The target was Coil containing protein, from unclassified Caudoviricetes.

Target sequence: MKIKPAIRTEKEIEQIVAGVGGTWVKARNARKKLTDWSNALLEEEINLQRSMIRKSRADGAKEGDLRCHFAEITRLELQKL

Starting nanobody, numbered sequentially along the chain: QVQLVESGGGVVQAGGSLRLSCAASGSIHPEPITAWYRQAPGNVRRLVAAILWLFNIENYEDSVRGRFTISRDNAENTVSLQMNSLKPEDTAIYYCNVRLFSPGNGRRYTSWGQGTQVTVSS

Folding the sequences together gives this model.
Amino acid sequence: MKIKPAIRTEKEIEQIVAGVGGTWVKARNARKKLTDWSNALLEEEINLQRSMIRKSRADGAKEGDLRCHFAEITRLELQKL
Amino acid sequence: QVQLVESGGGVVQAGGSLRLSCAASGSIHPEPITAWYRQAPGNVRRLVAAILWLFNIENYEDSVRGRFTISRDNAENTVSLQMNSLKPEDTAIYYCNVRLFSPGNGRRYTSWGQGTQVTVSS
Repeated sequence: MKIKPAIRTEKEIEQIVAGVGGTWVKARNARKKLTDWSNALLEEEINLQRSMIRKSRADGAKEGDLRCHFAEITRLELQKL
Repeated sequence: QVQLVESGGGVVQAGGSLRLSCAASGSIHPEPITAWYRQAPGNVRRLVAAILWLFNIENYEDSVRGRFTISRDNAENTVSLQMNSLKPEDTAIYYCNVRLFSPGNGRRYTSWGQGTQVTVSS
């Protein structure tokens, strides 16, 4: 499989899975692998936002100043499959 | 763990309104994301709206923005979806979902309700 790790929508994953020939088991395993890759990359982005929150707090930011980071984390969480 | 019970579904005419409620029992962590998903026949379950309890940050699918409102109503453990200007394409089973807002390195978990049917007739 010549597929790179990427954040993907469910539609993009199903298009790739449709091109993988073979059994239902192969399709299921490919779907799981692509899903896990996408979710892992999303988690990396979320952890980056958490690191920014920690740094901002250390620099004296008020909790209201962190709202944008929590909004981005929420957006990323909702993209997980 | 957390158990979720949806209510408020039913049959309405196009243009009508419904209010769905999701009651949680058990322990709720302080920073959950509560969401409504829907699944129409032959389709996959898709996000409709979500709220982060911290800051009450709301997210909506484009097709429902301006018509649906997610809120934390009645109690801290209850989330509601006000659905106005309903259209036949809103017909689906609506599911309530809770997920942890990735609390540090703690375990992440998700819980789903049983679903409630919404049918919008023309």

All structures and outcomes here were computed predictions, not measurements.

Round 1 made the swap Phe55Thr in the binder's CDR2 loop, where the phenylalanine lay against target Arg67 and Phe70. Predicted affinity decreased sharply. The variant could not be placed reliably on the target, probably because a small, polar threonine could not cover the surface that the ring had buried. The starting design was kept.

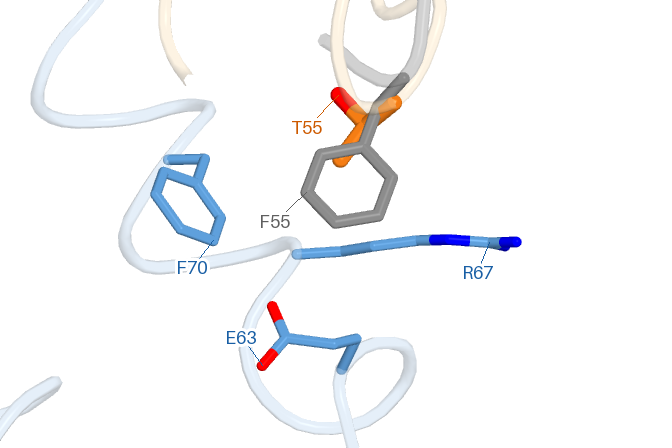
Phe55Thr beside target Glu63, Arg67 and Phe70, with the old side chain gray, the new one orange and target residues blue. Throughout, dashed lines are the polar contacts of just the one model drawn; the text goes by what most predictions agree on, which may be fewer bonds.

Round 2 tried Phe101Trp in CDR3, enlarging a ring that rested on target Phe70 and Ile73. The swap was predicted to be neutral and was not adopted. Tryptophan only grazed target Arg50 and Glu77, which suggested that the original ring's contacts were dispensable.

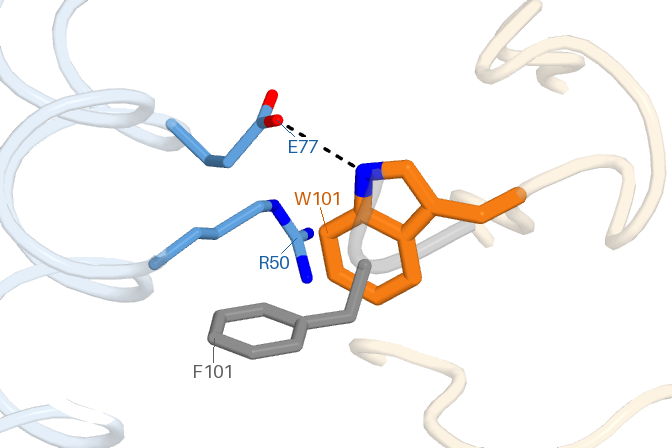
Phe101Trp near target Arg50 and Glu77, with the old binder laid onto the new pose.

Round 3 combined Glu31Asn+Phe101Leu+Gly104Lys. Only Phe101 had steady partners, target Phe70 and Ile73; Glu31 in CDR1 and Gly104 in CDR3 had none. Computed binding went up, and this became the best design so far. Leu101 still met target Ile73, and binder Arg99 now leaned on target Glu77, while Asn31 and Lys104 made no lasting contact. No single swap could be credited.

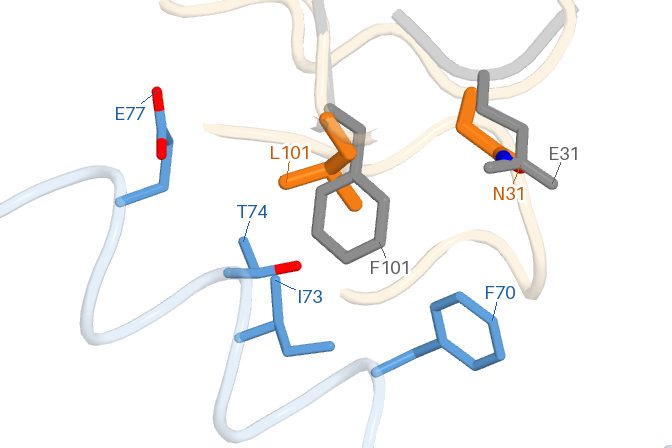
Phe101Leu and Glu31Asn, shown with target Phe70, Ile73, Thr74 and Glu77.

Round 4 changed all three loops with Ile33Leu+Leu52Pro+Ser102Lys. Ile33 had sat against target Thr74 and Glu77, Leu52 against target Phe70, and Ser102 had brushed target Arg50. The predicted effect was strongly negative. No dependable binding arrangement emerged. Proline may have distorted the strand leading into CDR2, though the other swaps could also have contributed.

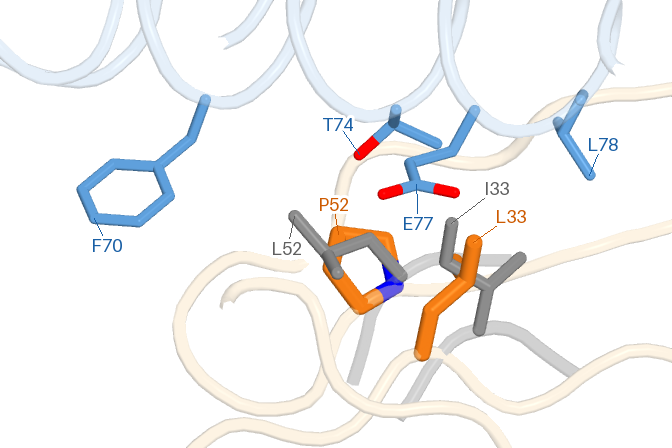
Ile33Leu and Leu52Pro, shown with target Phe70, Thr74, Glu77 and Leu78.

Round 5 tested Leu52Asp alone, again replacing the leucine that touched target Phe70. It was predicted to be highly deleterious, and the binder's position became uncertain. A carboxylate is costly to strip of water, so it was probably a poor substitute for a hydrocarbon next to an aromatic ring.

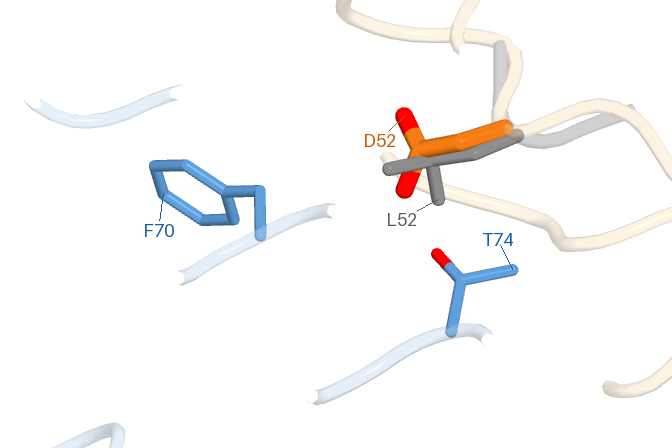
Leu52Asp beside target Phe70 and Thr74.

Round 6 introduced Ile57Met in CDR2, where isoleucine contacted target Arg67, Phe70 and Ala71. Predicted affinity decreased. The binder sat differently, with methionine against target Phe70 and Ile73. The stiff, branched isoleucine may have located the loop on this helix better than a longer, flexible chain could.

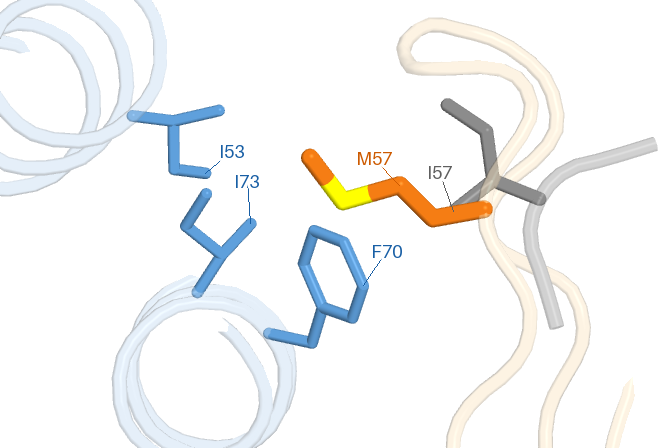
Ile57Met near target Ile53, Phe70 and Ile73, with the old binder laid onto the new pose.

In round 7, Arg108Leu replaced a CDR3 arginine that formed a salt bridge with target Glu77 and lay against the like-charged target Lys80. The swap was expected to reduce affinity. Leucine found no steady partner, and binder Arg99 stopped packing against target Glu77. Losing the attraction to that glutamate apparently outweighed any relief from repulsion.

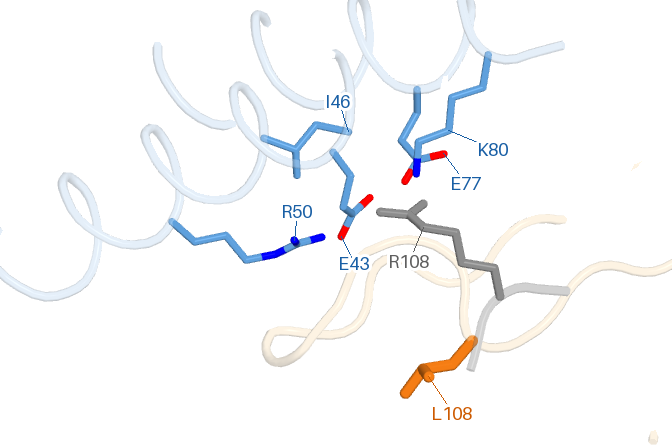
Arg108Leu, shown with target Glu43, Ile46, Arg50, Glu77 and Lys80.

Round 8 brought Arg99Trp, at another CDR3 arginine, which rested on target Glu77 and hydrogen-bonded to its backbone. Computed binding went down steeply, with no trustworthy placement of the binder. A rigid, uncharged indole probably could not reproduce arginine's flexible reach and polar tip.

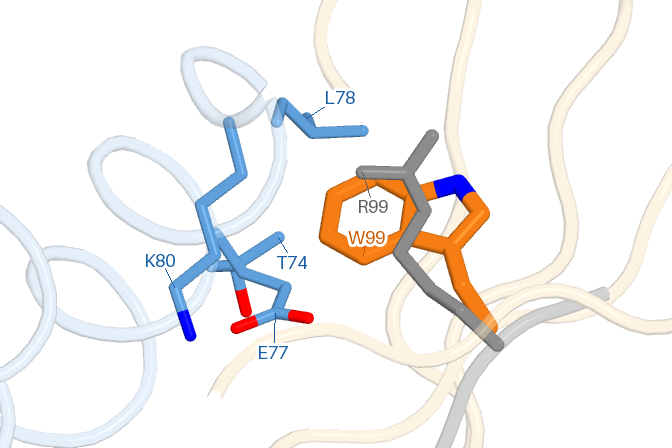
Arg99Trp near target Thr74, Glu77, Leu78 and Lys80, with the variant laid onto the earlier design's pose.

Round 9, still working from the round 3 design, made Leu54Lys in CDR2, where leucine touched target Phe70. Predicted affinity increased, and the swap was carried forward. Lysine kept that contact and added a salt bridge to target Glu63, despite coming close to the positive target Arg57. Its hydrocarbon stem seemed to do leucine's job while its charged end reached a new partner.

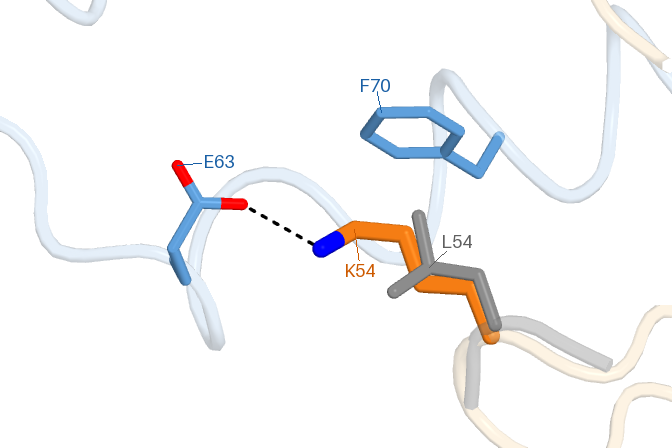
Leu54Lys beside target Glu63 and Phe70.

Round 10 grouped Leu52Ile+Asn59Gly+Arg108Lys. Leu52 lay on target Phe70 and Asn59 on target Leu78, while Arg108 by now merely sat near target Lys80. The set was expected to reduce affinity greatly. Without a reliable complex, the cause stayed open: isoleucine's different branching, glycine's missing side chain or lysine's shorter reach might each have mattered.

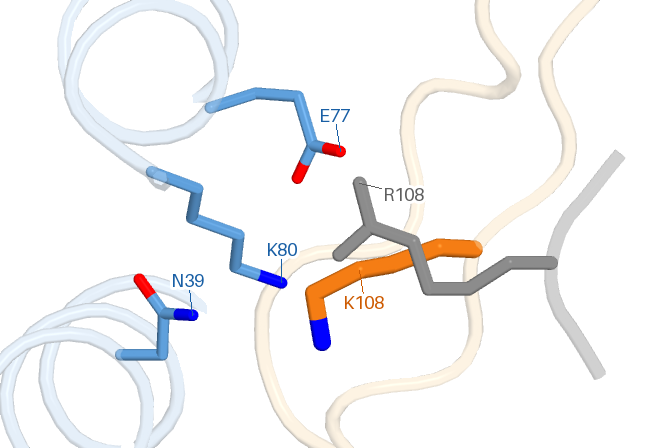
Arg108Lys near target Asn39, Glu77 and Lys80, with the variant laid onto the earlier design's pose.

Round 11 tried Arg99Leu, with the arginine still touching target Glu77 and bonding to its backbone. The predicted effect was large and negative. Leucine only skimmed target Leu78, binder Ile33 lost target Glu77, and binder Leu101 lost target Ile73. Together with round 8, this suggested that arginine's polar contact steadied its neighbors in this version of the binder.

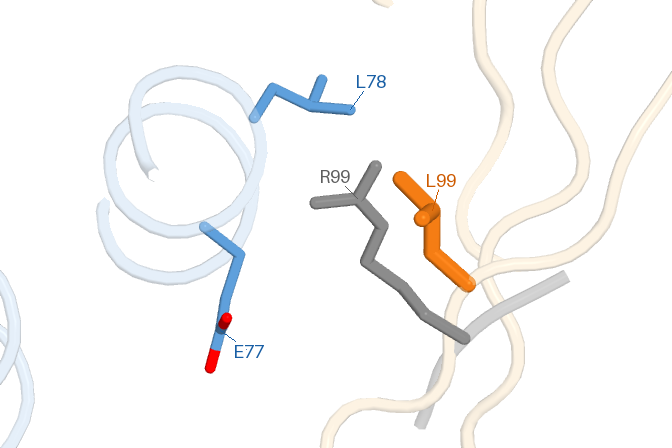
Arg99Leu beside target Glu77 and Leu78.

Round 12 altered CDR3 with Pro103Ser+Asn105Gly+Arg107Val. Pro103 had lightly touched target Arg50, and the other two had no consistent contacts. The combination was predicted to be beneficial and became the best design so far. Ser103 made a backbone hydrogen bond with target Arg57, Val107 settled on target Glu77, and Gly105 brushed target Ile46, Arg50, Phe70 and Ile73.

Elsewhere, binder Arg99 gained a salt bridge to target Glu77, and binder Phe55 reached target Leu66. Binder Ile33, Ile57 and Leu101 gave up target Glu77, Phe70 and Ile73, respectively. Removing a proline and adding a glycine may have let the loop take a better-fitting shape, but the swaps were not tested separately.

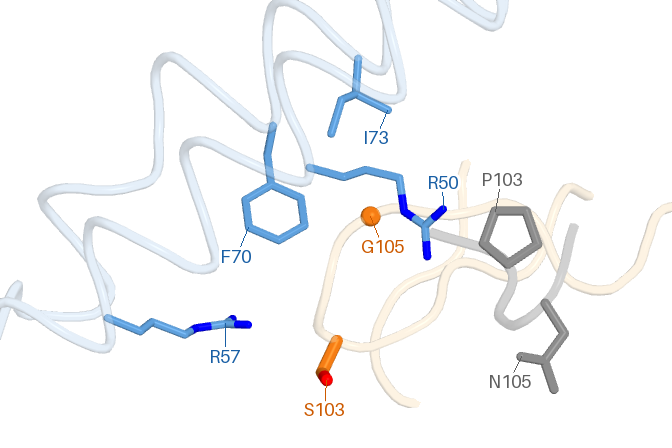
Asn105Gly and Pro103Ser near target Arg50, Arg57, Phe70 and Ile73, with the old binder laid onto the new pose.

Round 13 reversed a charge with Lys104Glu, at a lysine that had come to lie against target Arg54. Computed binding went up, and the swap was retained. Glutamate preserved the packing, formed a salt bridge with that arginine and made a backbone hydrogen bond with target Arg50. An acid likely suited this arginine-rich helix better than another positive charge.

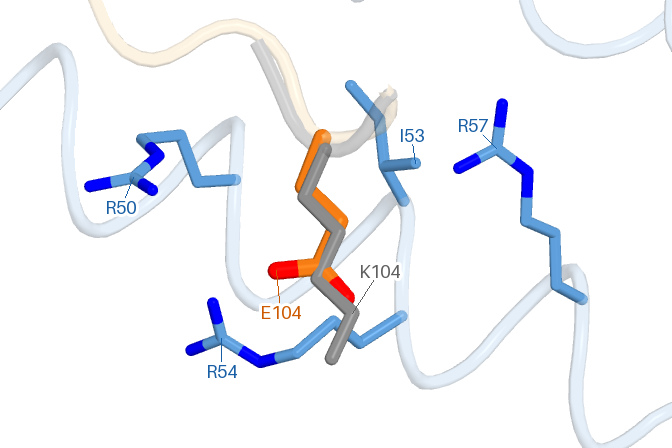
Lys104Glu beside target Arg50, Ile53, Arg54 and Arg57.

In round 14, Gly105Ser added a side chain where the loop passed lightly over target Ile46, Arg50, Phe70 and Ile73. Predicted affinity fell a long way. The binder shifted to a different pose, and serine held no steady contact. Although the earlier loop had accommodated asparagine, the remodelled one may have depended on glycine's small size or backbone freedom.

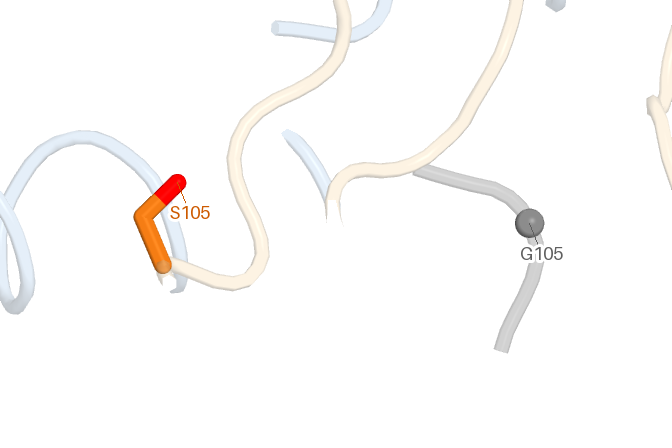
Gly105Ser, with the old binder laid onto the new pose and no target residue close enough to draw.

Round 15 applied Ser102Leu+Glu104Tyr+Val107Tyr. Ser102 had grazed target Arg50, Glu104 had engaged target Arg50 and Arg54, and Val107 had rested on target Glu77. These swaps were predicted to be strongly deleterious. Tyr107 kept valine's partner, but Leu102 and Tyr104 had none. Binder Ser103 lost its bond to target Arg57, and binder Phe55 traded target Leu66 for Glu63. Bulky, uncharged residues probably dislodged the loop from the arginines.

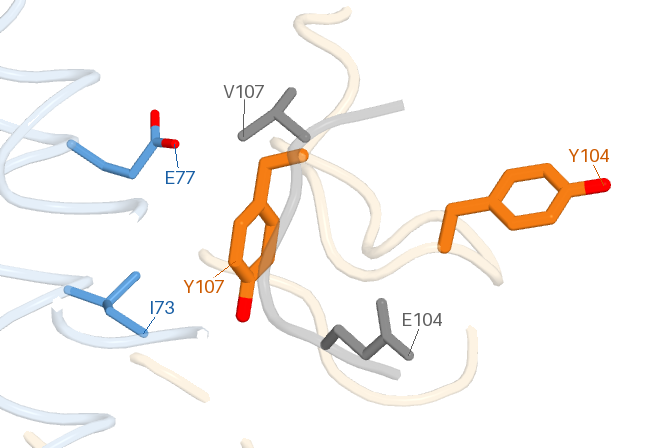
Glu104Tyr and Val107Tyr near target Ile73 and Glu77, with the old binder laid onto the new pose.

Round 16 tested Arg99Leu+Ser102Asp+Glu104Asp. Arg99 had been salt-bridged to target Glu77 and Glu104 to target Arg54, with Ser102 just reaching target Arg50. Computed binding was essentially unchanged, so the round 13 design stayed. Leu99 scarcely met target Glu77, but Asp102 formed a salt bridge with target Arg50, and Asp104 with both target Arg50 and Arg54. In contrast to round 11, leucine was tolerated, perhaps because the new charge pairs compensated or because the remodelled loop relied less on Arg99.

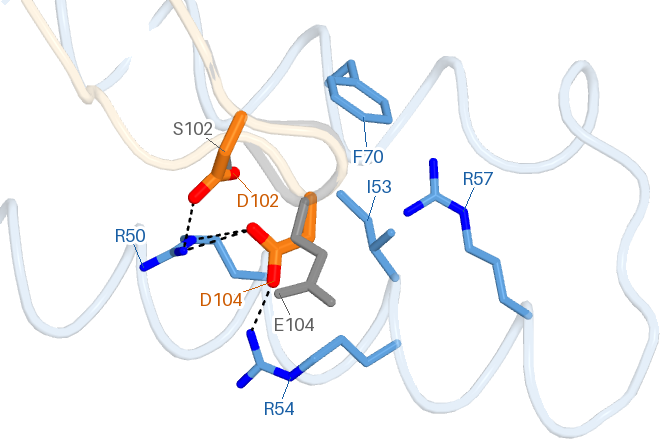
Glu104Asp and Ser102Asp, shown with target Arg50, Ile53, Arg54, Arg57 and Phe70.

Round 17 made Leu52Pro by itself, at the leucine lying on target Phe70. Predicted affinity decreased severely. Proline touched target Thr74 instead, and binder Lys54 lost both its salt bridge to target Glu63 and its contact with target Phe70. Leucine therefore seemed to help position CDR2 as well as cover the ring, consistent with the earlier replacements here.

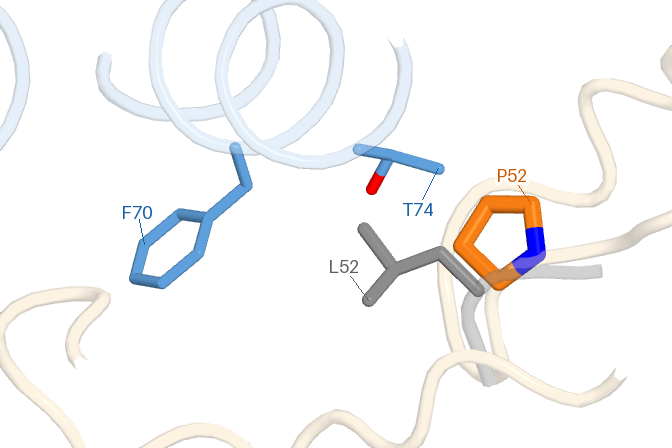
Leu52Pro beside target Phe70 and Thr74.

Round 18 combined Ile33Leu+Asn59Tyr+Gly105Pro. Ile33 had contacted target Thr74, Asn59 had contacted target Leu78, and Gly105 had skimmed the patch around target Ile73. The predicted effect was negative. Leu33 spread over target Thr74, Glu77 and Leu78, and Tyr59 kept asparagine's partner. Binder Phe55 gained target Glu63, and binder Leu101 gained target Ile73 and Glu77. However, Pro105 had no stable contact, and binder Ser103 and Val107 lost target Arg57 and Glu77, respectively. Proline may have bent CDR3 at a cost that the added packing could not repay.

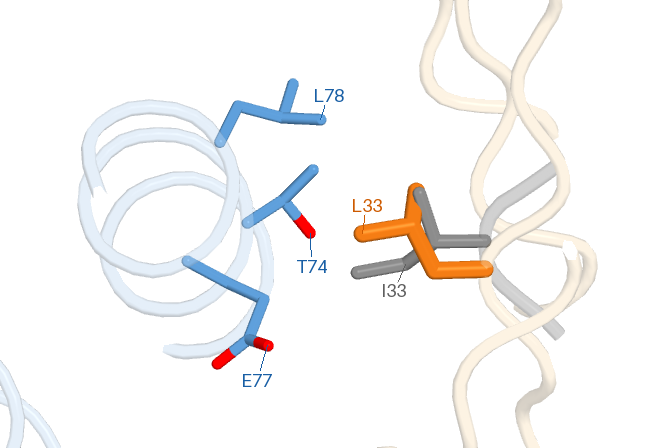
Ile33Leu beside target Thr74, Glu77 and Leu78.

Round 19 isolated Glu104Asp, shortening the acid that paired with target Arg54 and made a backbone hydrogen bond with target Arg50. It was predicted to be neutral, and glutamate stayed. Aspartate lacked that hydrogen bond but packed against and salt-bridged both arginines, suggesting that charge mattered more than length.

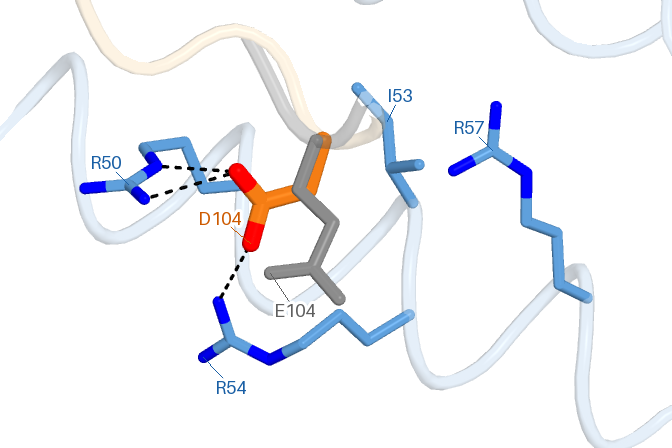
Glu104Asp beside target Arg50, Ile53, Arg54 and Arg57.

The best design overall came from round 13 and had far higher predicted affinity than the start, with a confidently modelled interface. Relative to the starting nanobody, it carried Glu31Asn+Leu54Lys+Phe101Leu+Pro103Ser+Gly104Glu+Asn105Gly+Arg107Val.

Final sequence: QVQLVESGGGVVQAGGSLRLSCAASGSIHPNPITAWYRQAPGNVRRLVAAILWKFNIENYEDSVRGRFTISRDNAENTVSLQMNSLKPEDTAIYYCNVRLLSSEGGVRYTSWGQGTQVTVSS

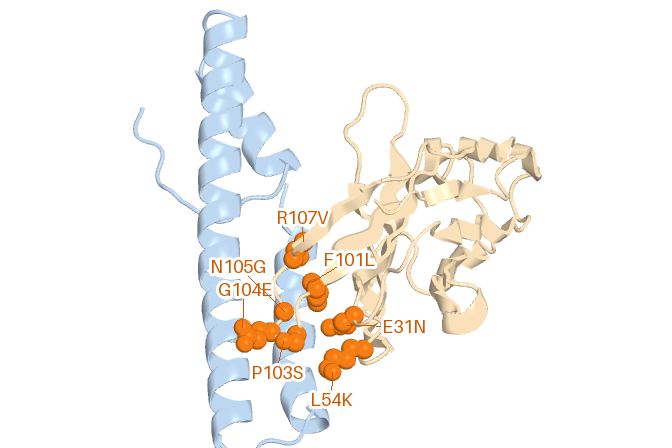
The whole final complex, with the target pale blue, the binder pale orange and side chains that differ from the start as orange spheres.

The predictions favored a binder with hydrophobic CDR2 side chains on and around target Phe70. Binder Leu52 and Phe55 covered the ring, Ile57 lay on target Arg67 and Ala71, and Lys54 combined packing with a salt bridge to target Glu63. Further along, binder Ile33 met target Thr74, binder Leu47, Ala50 and Asn59 met target Leu78, and binder Val44 met target Glu10, although none of these was tested alone.

In CDR3, the predictions favored complementary charges: an acid of either length at 104 for target Arg50 and Arg54, and arginine at 99 for target Glu77. They also favored Ser103, Gly105 and Val107 as a set, while position 101 was more forgiving. They disfavored proline or aspartate at 52, a small polar residue at 55, methionine at 57, a side chain at 105 in the remodelled loop, and combined bulk at 102, 104 and 107. Hydrophobic replacements for Arg99 or Arg108 lowered computed binding in the earlier loop, and losing Arg99 was tolerated only in the later loop with aspartates at 102 and 104.